Substitutions in a minibinder against a glycosyl transferase

The target was a family 2 glycosyl transferase from Halovenus carboxidivorans.

Target sequence: MIEWATAPVEWVDPESFIFVVLQQHVDEFAIDVKPRDRYGDAITVVRLDGMTDGAAETVLAARAHLSAEPLIVLFGDQYIQAPVRRVLEQTDADGTIATFNSTDPGYSYARTDNGRVTEVAEKEVISSNATAGLYYFERGTDFVEGAERMIEKNIRTNGLFYVCPVYNQLIEMGKRIEVFEVDEMWSLGDPTAVERFEQAEVR

Starting minibinder: QSLSLEELIFFAQLFMRELRELLENGDDDEEAFEELFRSFFRFANDFRKENGVKIRIVLFIAYSGDFVEFVMILVFNKPKSRR

A model of the two together, with the target as the first chain:
């Protein structure tokens, strides 16, 4: 018997990892069973039978595990180098969005006034502040409420419920949203990003 | 080496990239899956211990339309000023 997750269980706090997985991957790779066989109750699996209508809805599939504690949403197609700890320690905003300068219509954008985000737009160039795939919510429950409002109103971009437009709902709720500039943003297919990760993992 | 939040974020993104490659290529290399998950769990646990924070990591190995979407959420109590 080959166990693909042999790390000692004492390294993982109970209920520290929630895997929201596609049933297809369960059927093909037993991705739900292998971690639980090794880690027991430290791993919680939520199975999706099929497609969601976008990342905001996907995150909501784990709403039972979201709380008033801070929430960072990350995407697996980017590397982001930014002063995240410093920003989070200094902010009193209800949310912050990592940004970089661009006019490429393939990104989402945040319009600001006096350091506050007044509007975000998925795939529409409303400013020079393109959003990187790092979204901070001071309270996970704000994300849940905002995402539920967005879905109830059927606010989609190209048919999908994206994460970034959830911030428009928070702004309507009177929440304060700010931006911060990343130092670098790269595709994770970039060999340079892989080399940098390998250097950090040496520890 | 002290582990930083920036390093956790980078490692999480690399983890998701490598997991996507294993799943999309149909690679059934159990040792590769084991090493990937063990490496990430160890890194995240070491970060939690060094910074005195509680972290819940929600990994979405999920899907939208014709694409497999990988999203990770870090849910954590806000660290104290000494981190």

All structures and effects on binding described here came from computation rather than experiment.

1. F33W + V71I. In the starting design, which served as the template, binder Phe33 lay against target Phe29, and binder Val71 against target Phe75. The variant ranked about the same, and the template was kept. Trp33 extended to target Ile31, and Ile71 to target Ala55 and Thr58. Both sites apparently had room for more hydrophobic bulk, though the pair brought no net benefit.

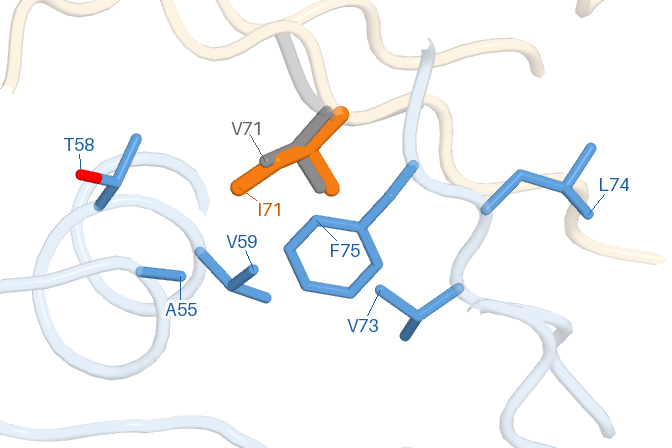
Binder V71I near target Ala55, Thr58 and Phe75, with the old side chain gray, the new one orange and target residues blue. In every panel, a dashed line is a polar contact in that particular model; the text goes by what most predictions agree on, which may be fewer bonds.

2. R38L + R56V. Binder Arg38, in the second helix, grazed target Tyr39, while Arg56, in the first strand, formed a salt bridge with target Glu69. Predicted binding was essentially unchanged, and neither substitution was adopted. Leu38 rested on Tyr39, and Val56 exchanged the salt bridge for contact with target Ile18. The added nonpolar contacts may have offset the lost charge pair.

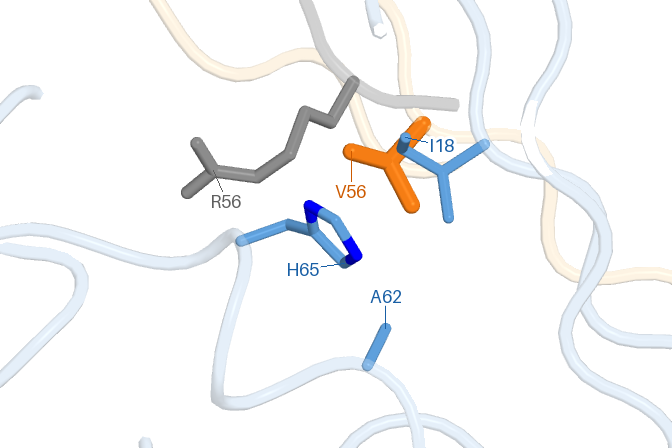
R56V near target Ile18, Ala62 and His65, with the old binder superimposed on the new pose.

3. R48Y + G65I. Binder Arg48 made a salt bridge with target Asp13, and the loop residue Gly65 skimmed target Met51 and Thr52. This variant ranked lower and was dropped. Tyr48 contacted target Val12 instead, and Ile65 found no lasting partner. Losing the salt bridge may have mattered, as may replacing a flexible loop glycine with a branched residue.

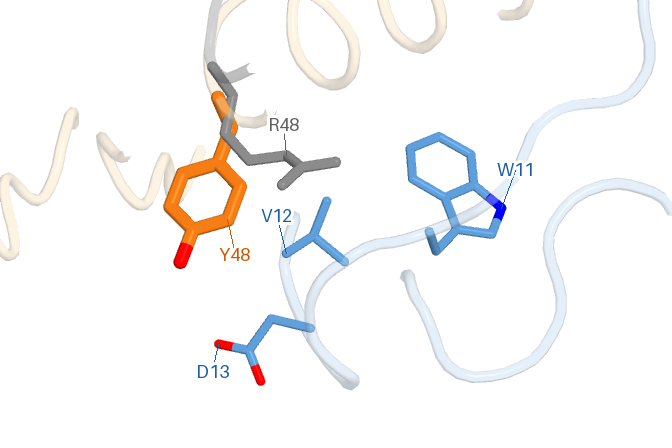
R48Y beside target Trp11, Val12 and Asp13.

4. E6D + V58I. Binder Glu6, in the first helix, hydrogen-bonded to the backbone of target Val84 and Arg85, and Val58, in the first strand, touched target Ile18. The pair was predicted to stabilize the complex and became the template. Asp6 kept those hydrogen bonds and added contact with target Pro83, while Ile58 reached target His65 as well as Ile18. A shorter acid and a slightly longer hydrophobe may each have fitted more snugly, but their contributions were not separated.

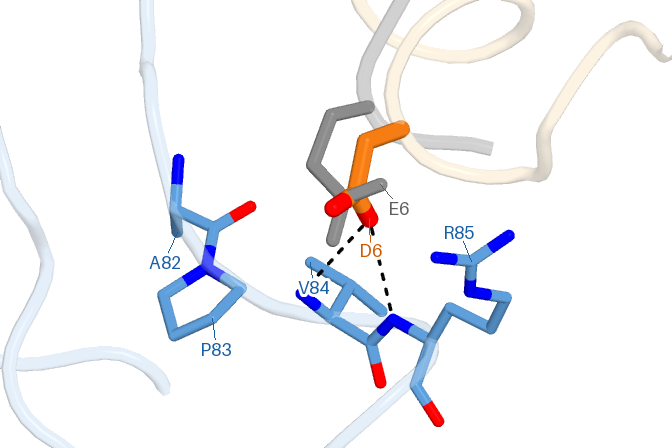
E6D beside target Pro83, Val84 and Arg85.

5. L5H + F37N. Binder Leu5 sat against target Ile72 and Arg85, and Phe37, in the second helix, against target Phe19, Ile31 and Pro35. The variant was predicted to bind worse, so the template stood. His5 lay by target Val84, Arg85 and Leu88, whereas Asn37 left its former partners for target Ala7. Both substitutions put polar groups in largely nonpolar surroundings, and a small amide was probably a poor replacement for the ring at 37.

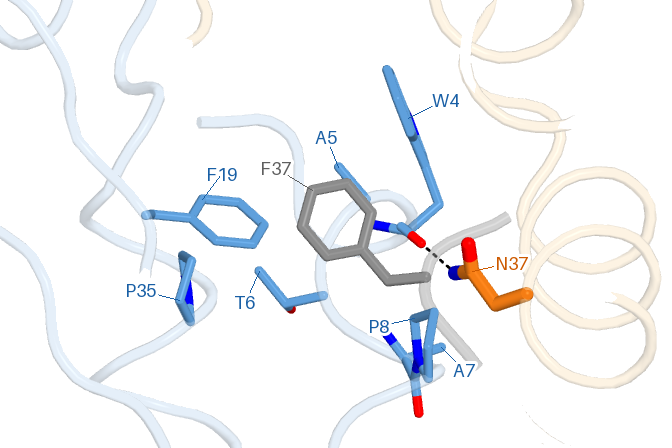
F37N with target Ala7, Phe19 and Pro35.

6. I73L. Binder Ile73, in the second strand, was nestled among target Val59, Leu71 and Val73. The variant ranked higher and replaced the template. Leu73 had the same partners, so the contacts did not readily explain the gain. Moving the side-chain branch away from the backbone may have suited the shape of this hydrophobic site. Elsewhere, binder Leu23 gained contact with target His25, and binder Asp28 with target Phe29.

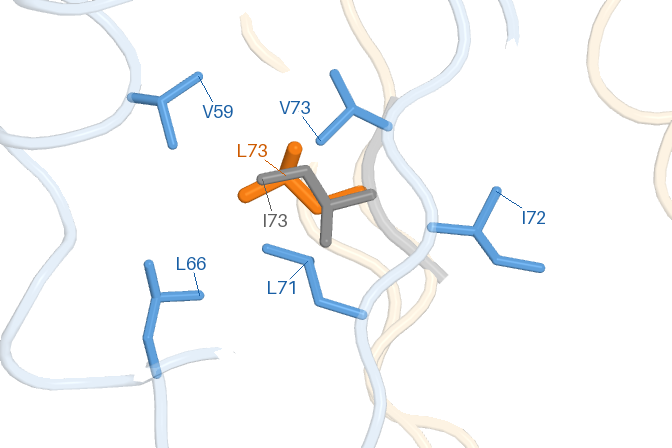
I73L among target Val59, Leu71 and Val73.

7. V53L + I58F. Binder Val53, in a loop, had no persistent contact with the target, and Ile58 rested on target Ile18. These substitutions were predicted to destabilize the complex and were discarded. Leu53 remained unengaged, while Phe58 spread over target Ile18, Ala62, His65 and Leu66. Binder Arg56 lost its contact with Ile18, hinting that the ring crowded its surroundings despite touching more of the target.

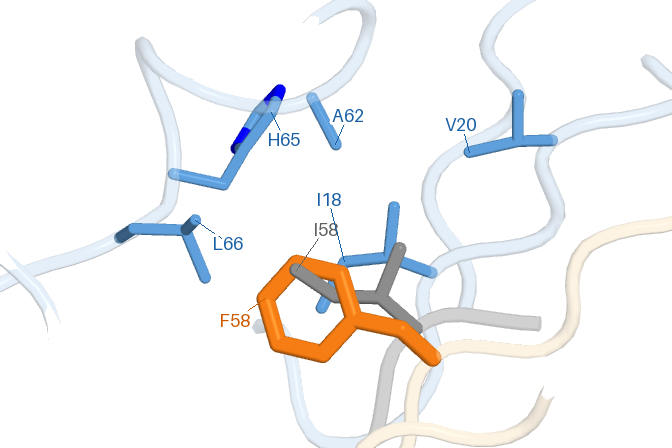
I58F near target Ile18, Ala62, His65 and Leu66.

8. F33M + R56L. Binder Phe33 leaned on target Phe29. Arg56 now hydrogen-bonded to the backbone of target Glu15 and touched Ser16 and Ile18. Predicted binding was far worse, and the template was retained. The binder shifted on the target, with Met33 making no sustained contact and Leu56 pairing its backbone with target Ser16 and Ile18 and touching Phe17. Because a nonpolar residue at 56 had been tolerated in variant 2, loss of the aromatic ring at 33 was a plausible cause, though leucine may also have promoted the shift.

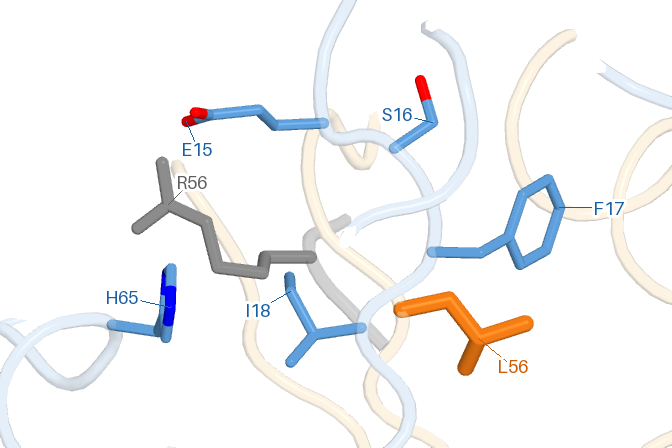
R56L along target Glu15, Ser16, Phe17 and Ile18.

9. E34D + R56K. Binder Glu34 lay against target Trp4, and Arg56 had the same contacts with target Glu15, Ser16 and Ile18. The variant was predicted to bind better and was taken as the new template. Asp34 formed a salt bridge with target Arg38 and a hydrogen bond with target Tyr39. Lys56 kept the Ile18 contact and hydrogen-bonded to target His65. Both substitutions preserved charge while finding new polar partners, and either could have supplied the gain.

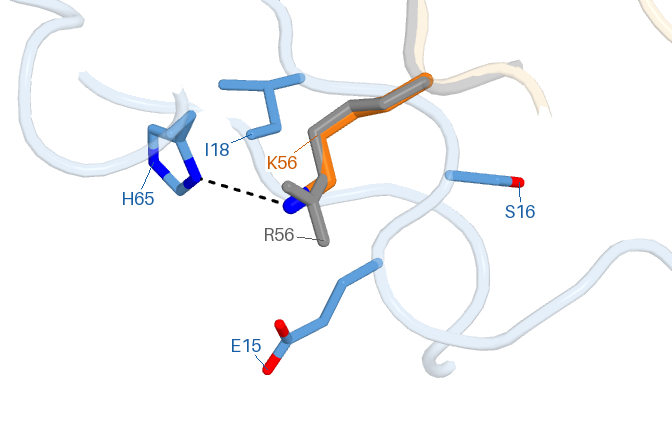
R56K with target Glu15, Ser16, Ile18 and His65.

10. F70H + R83Y. Binder Phe70, in the second strand, paired its backbone with target Gly76, and the C-terminal Arg83 had no regular partner. The variant ranked below the template and was set aside. His70 preserved the backbone bond, and Tyr83 only brushed target Arg85. These contacts left the decline unexplained, although binder Leu23 also lost touch with target His25 and Ile31.

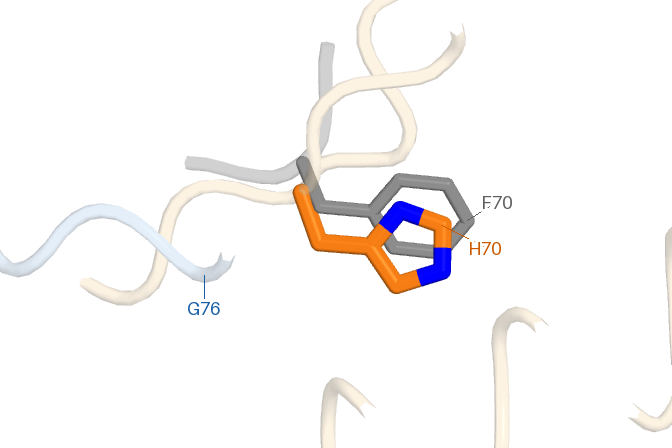
F70H beside target Gly76.

11. I55S + F76K. Binder Ile55 made glancing contact with target Ser16. Phe76, in the second strand, paired its backbone with target Pro70 and lay across Pro70 and Ile72. The pair was predicted to destabilize the complex severely and was rejected. Ser55 hydrogen-bonded to target Glu69, but Lys76 lost the backbone bond and merely skirted Glu69 and Pro70. Removing the hydrophobic ring probably loosened this end of the strand pairing, though the serine may have shared the blame.

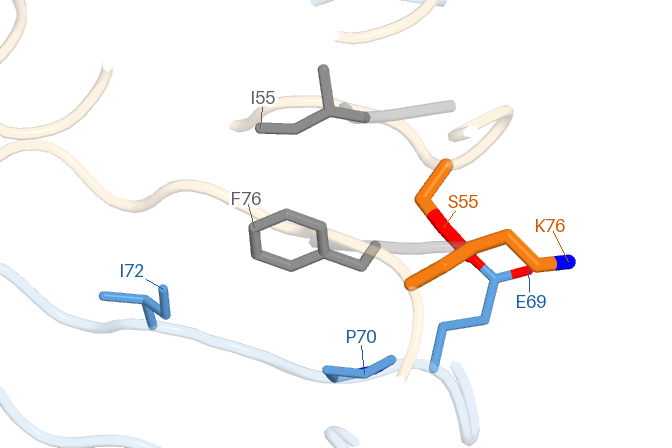
F76K and I55S near target Glu69, Pro70 and Ile72.

12. A62G + V71I. Binder Ala62, in the first strand, lightly touched target Leu22, Leu48 and Thr58, and Val71 contacted target Phe75. This combination ranked lower, leaving the template in place. Gly62 retained only a faint contact with Leu22, while Ile71 added target Ala55. Since V71I had been tolerated in variant 1, glycine was the likelier cause, perhaps because it removed a methyl group and made the strand more flexible.

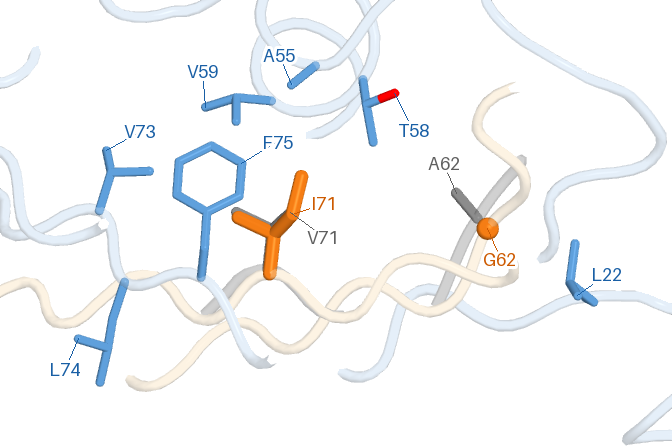
V71I and A62G with target Leu22, Ala55, Thr58 and Phe75.

13. S4T + F10E. Neither binder Ser4, in the N-terminal loop, nor Phe10, in the first helix, made consistent target contact in this template. The variant ranked level with the template and was not adopted. Thr4 grazed target Arg85, and Glu10 hydrogen-bonded to target Tyr79 and touched Gln81. Binder Gln13 meanwhile lost its bond to the backbone of target Gln78, so the changes may have cancelled out.

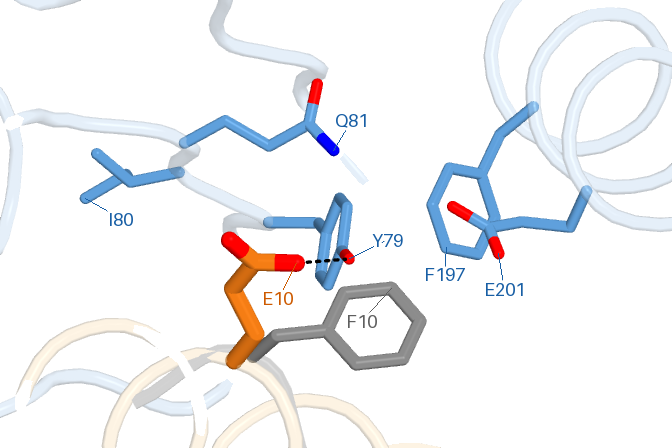
F10E near target Tyr79, Ile80 and Gln81.

14. R17G + D27A. Binder Arg17, in the first helix, rested on target Leu188 and formed a salt bridge with Glu198. The loop residue Asp27 was in marginal contact with target Phe29. The variant was predicted to bind less well and was not kept. Gly17 only approached target Gly76 and Tyr79, and Ala27 had no stable partner. Glycine removed both of the arginine's interactions and tends to weaken helices, making it the more probable source of the loss.

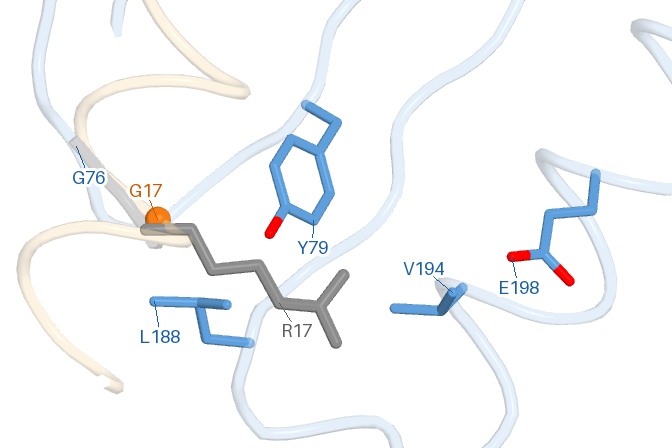
R17G with target Gly76, Tyr79, Leu188 and Glu198.

15. M16L + Y63D. Binder Met16 stretched over target Leu74, Phe75 and Gly76. Tyr63 touched target Leu22 and Met51 and hydrogen-bonded to Gln24 and, through backbone, to Thr52. The variant ranked far lower, and the template was unchanged. Leu16 reached only Gly76, while Asp63 stayed against Leu22 and Met51 but lost the Gln24 bond. Poorer coverage at 16 and a charge beside nonpolar side chains at 63 could both have been costly.

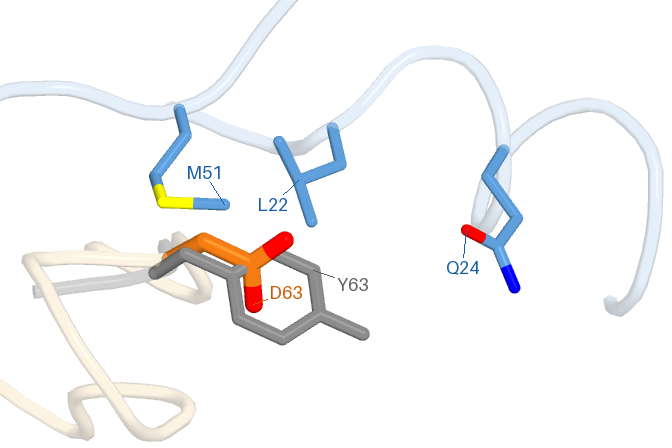
Y63D with target Leu22, Gln24 and Met51.

16. I58V + A62Q. Binder Ile58 contacted target Ile18, Ala62 and His65, and binder Ala62 sat loosely by target Leu22, Leu48 and Thr58. These substitutions were predicted to destabilize the complex and were left out. Val58, the starting residue, touched only Ile18, and Gln62 pressed against Thr58. Together with variants 4 and 7, this suggested that isoleucine was the best-fitting size at 58, although glutamine may also have been too large or polar for its site.

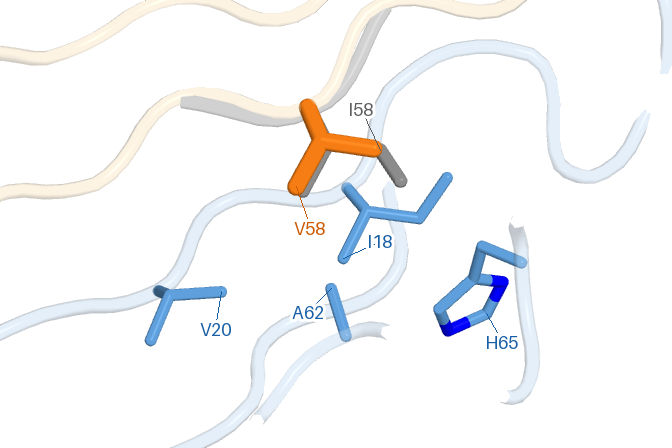
I58V near target Ile18, Ala62 and His65.

The best design overall was variant 9, which carried E6D + E34D + R56K + V58I + I73L. It ranked far higher than the starting design, and its interface was predicted with confidence.

Final minibinder: QSLSLDELIFFAQLFMRELRELLENGDDDEEAFDELFRSFFRFANDFRKENGVKIKIILFIAYSGDFVEFVMLLVFNKPKSRR

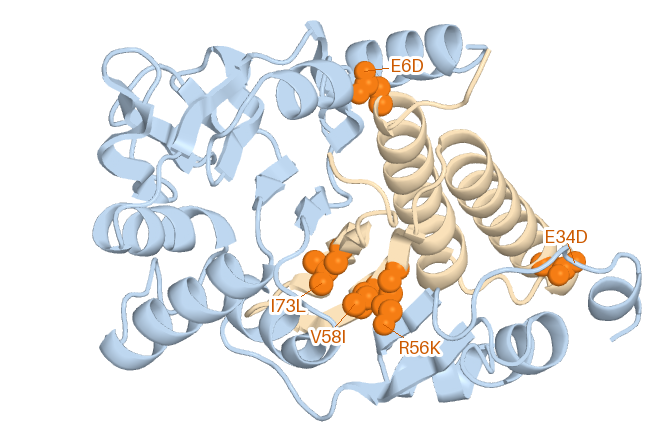
The whole final complex, with the target pale blue, the binder pale orange and side chains that differ from the start as orange spheres.

The predictions favored a binder that paired two strands with the target's backbone: binder residues 57 to 61 along target Ser16 to Val20, and binder residues 70 to 76 along target Gly76 to Pro70. These strands did best with hydrophobic side chains of matched size, namely isoleucine at 58, alanine at 62 and leucine at 73, together with aromatic Tyr63 and Phe76. In the binder's helices, the favored design kept Leu5 by target Ile72 and Val84, Met16 over target Leu74 and Phe75, and aromatic rings at 33 and 37 against target Phe29 and Phe19, respectively.

Among polar contacts, the predictions favored short acids at binder positions 6 and 34, facing the target's Val84–Arg85 backbone and Arg38, with Lys56 toward target His65 and Arg17 toward target Glu198. They disfavored glycine at 17 or 62, phenylalanine at 58, and polar or charged replacements for the rings at 37, 63 and 76. Only I73L was tested alone, so the other preferences were inferred from paired substitutions. Every gain came from conservative changes that preserved charge or hydrophobicity while adjusting shape.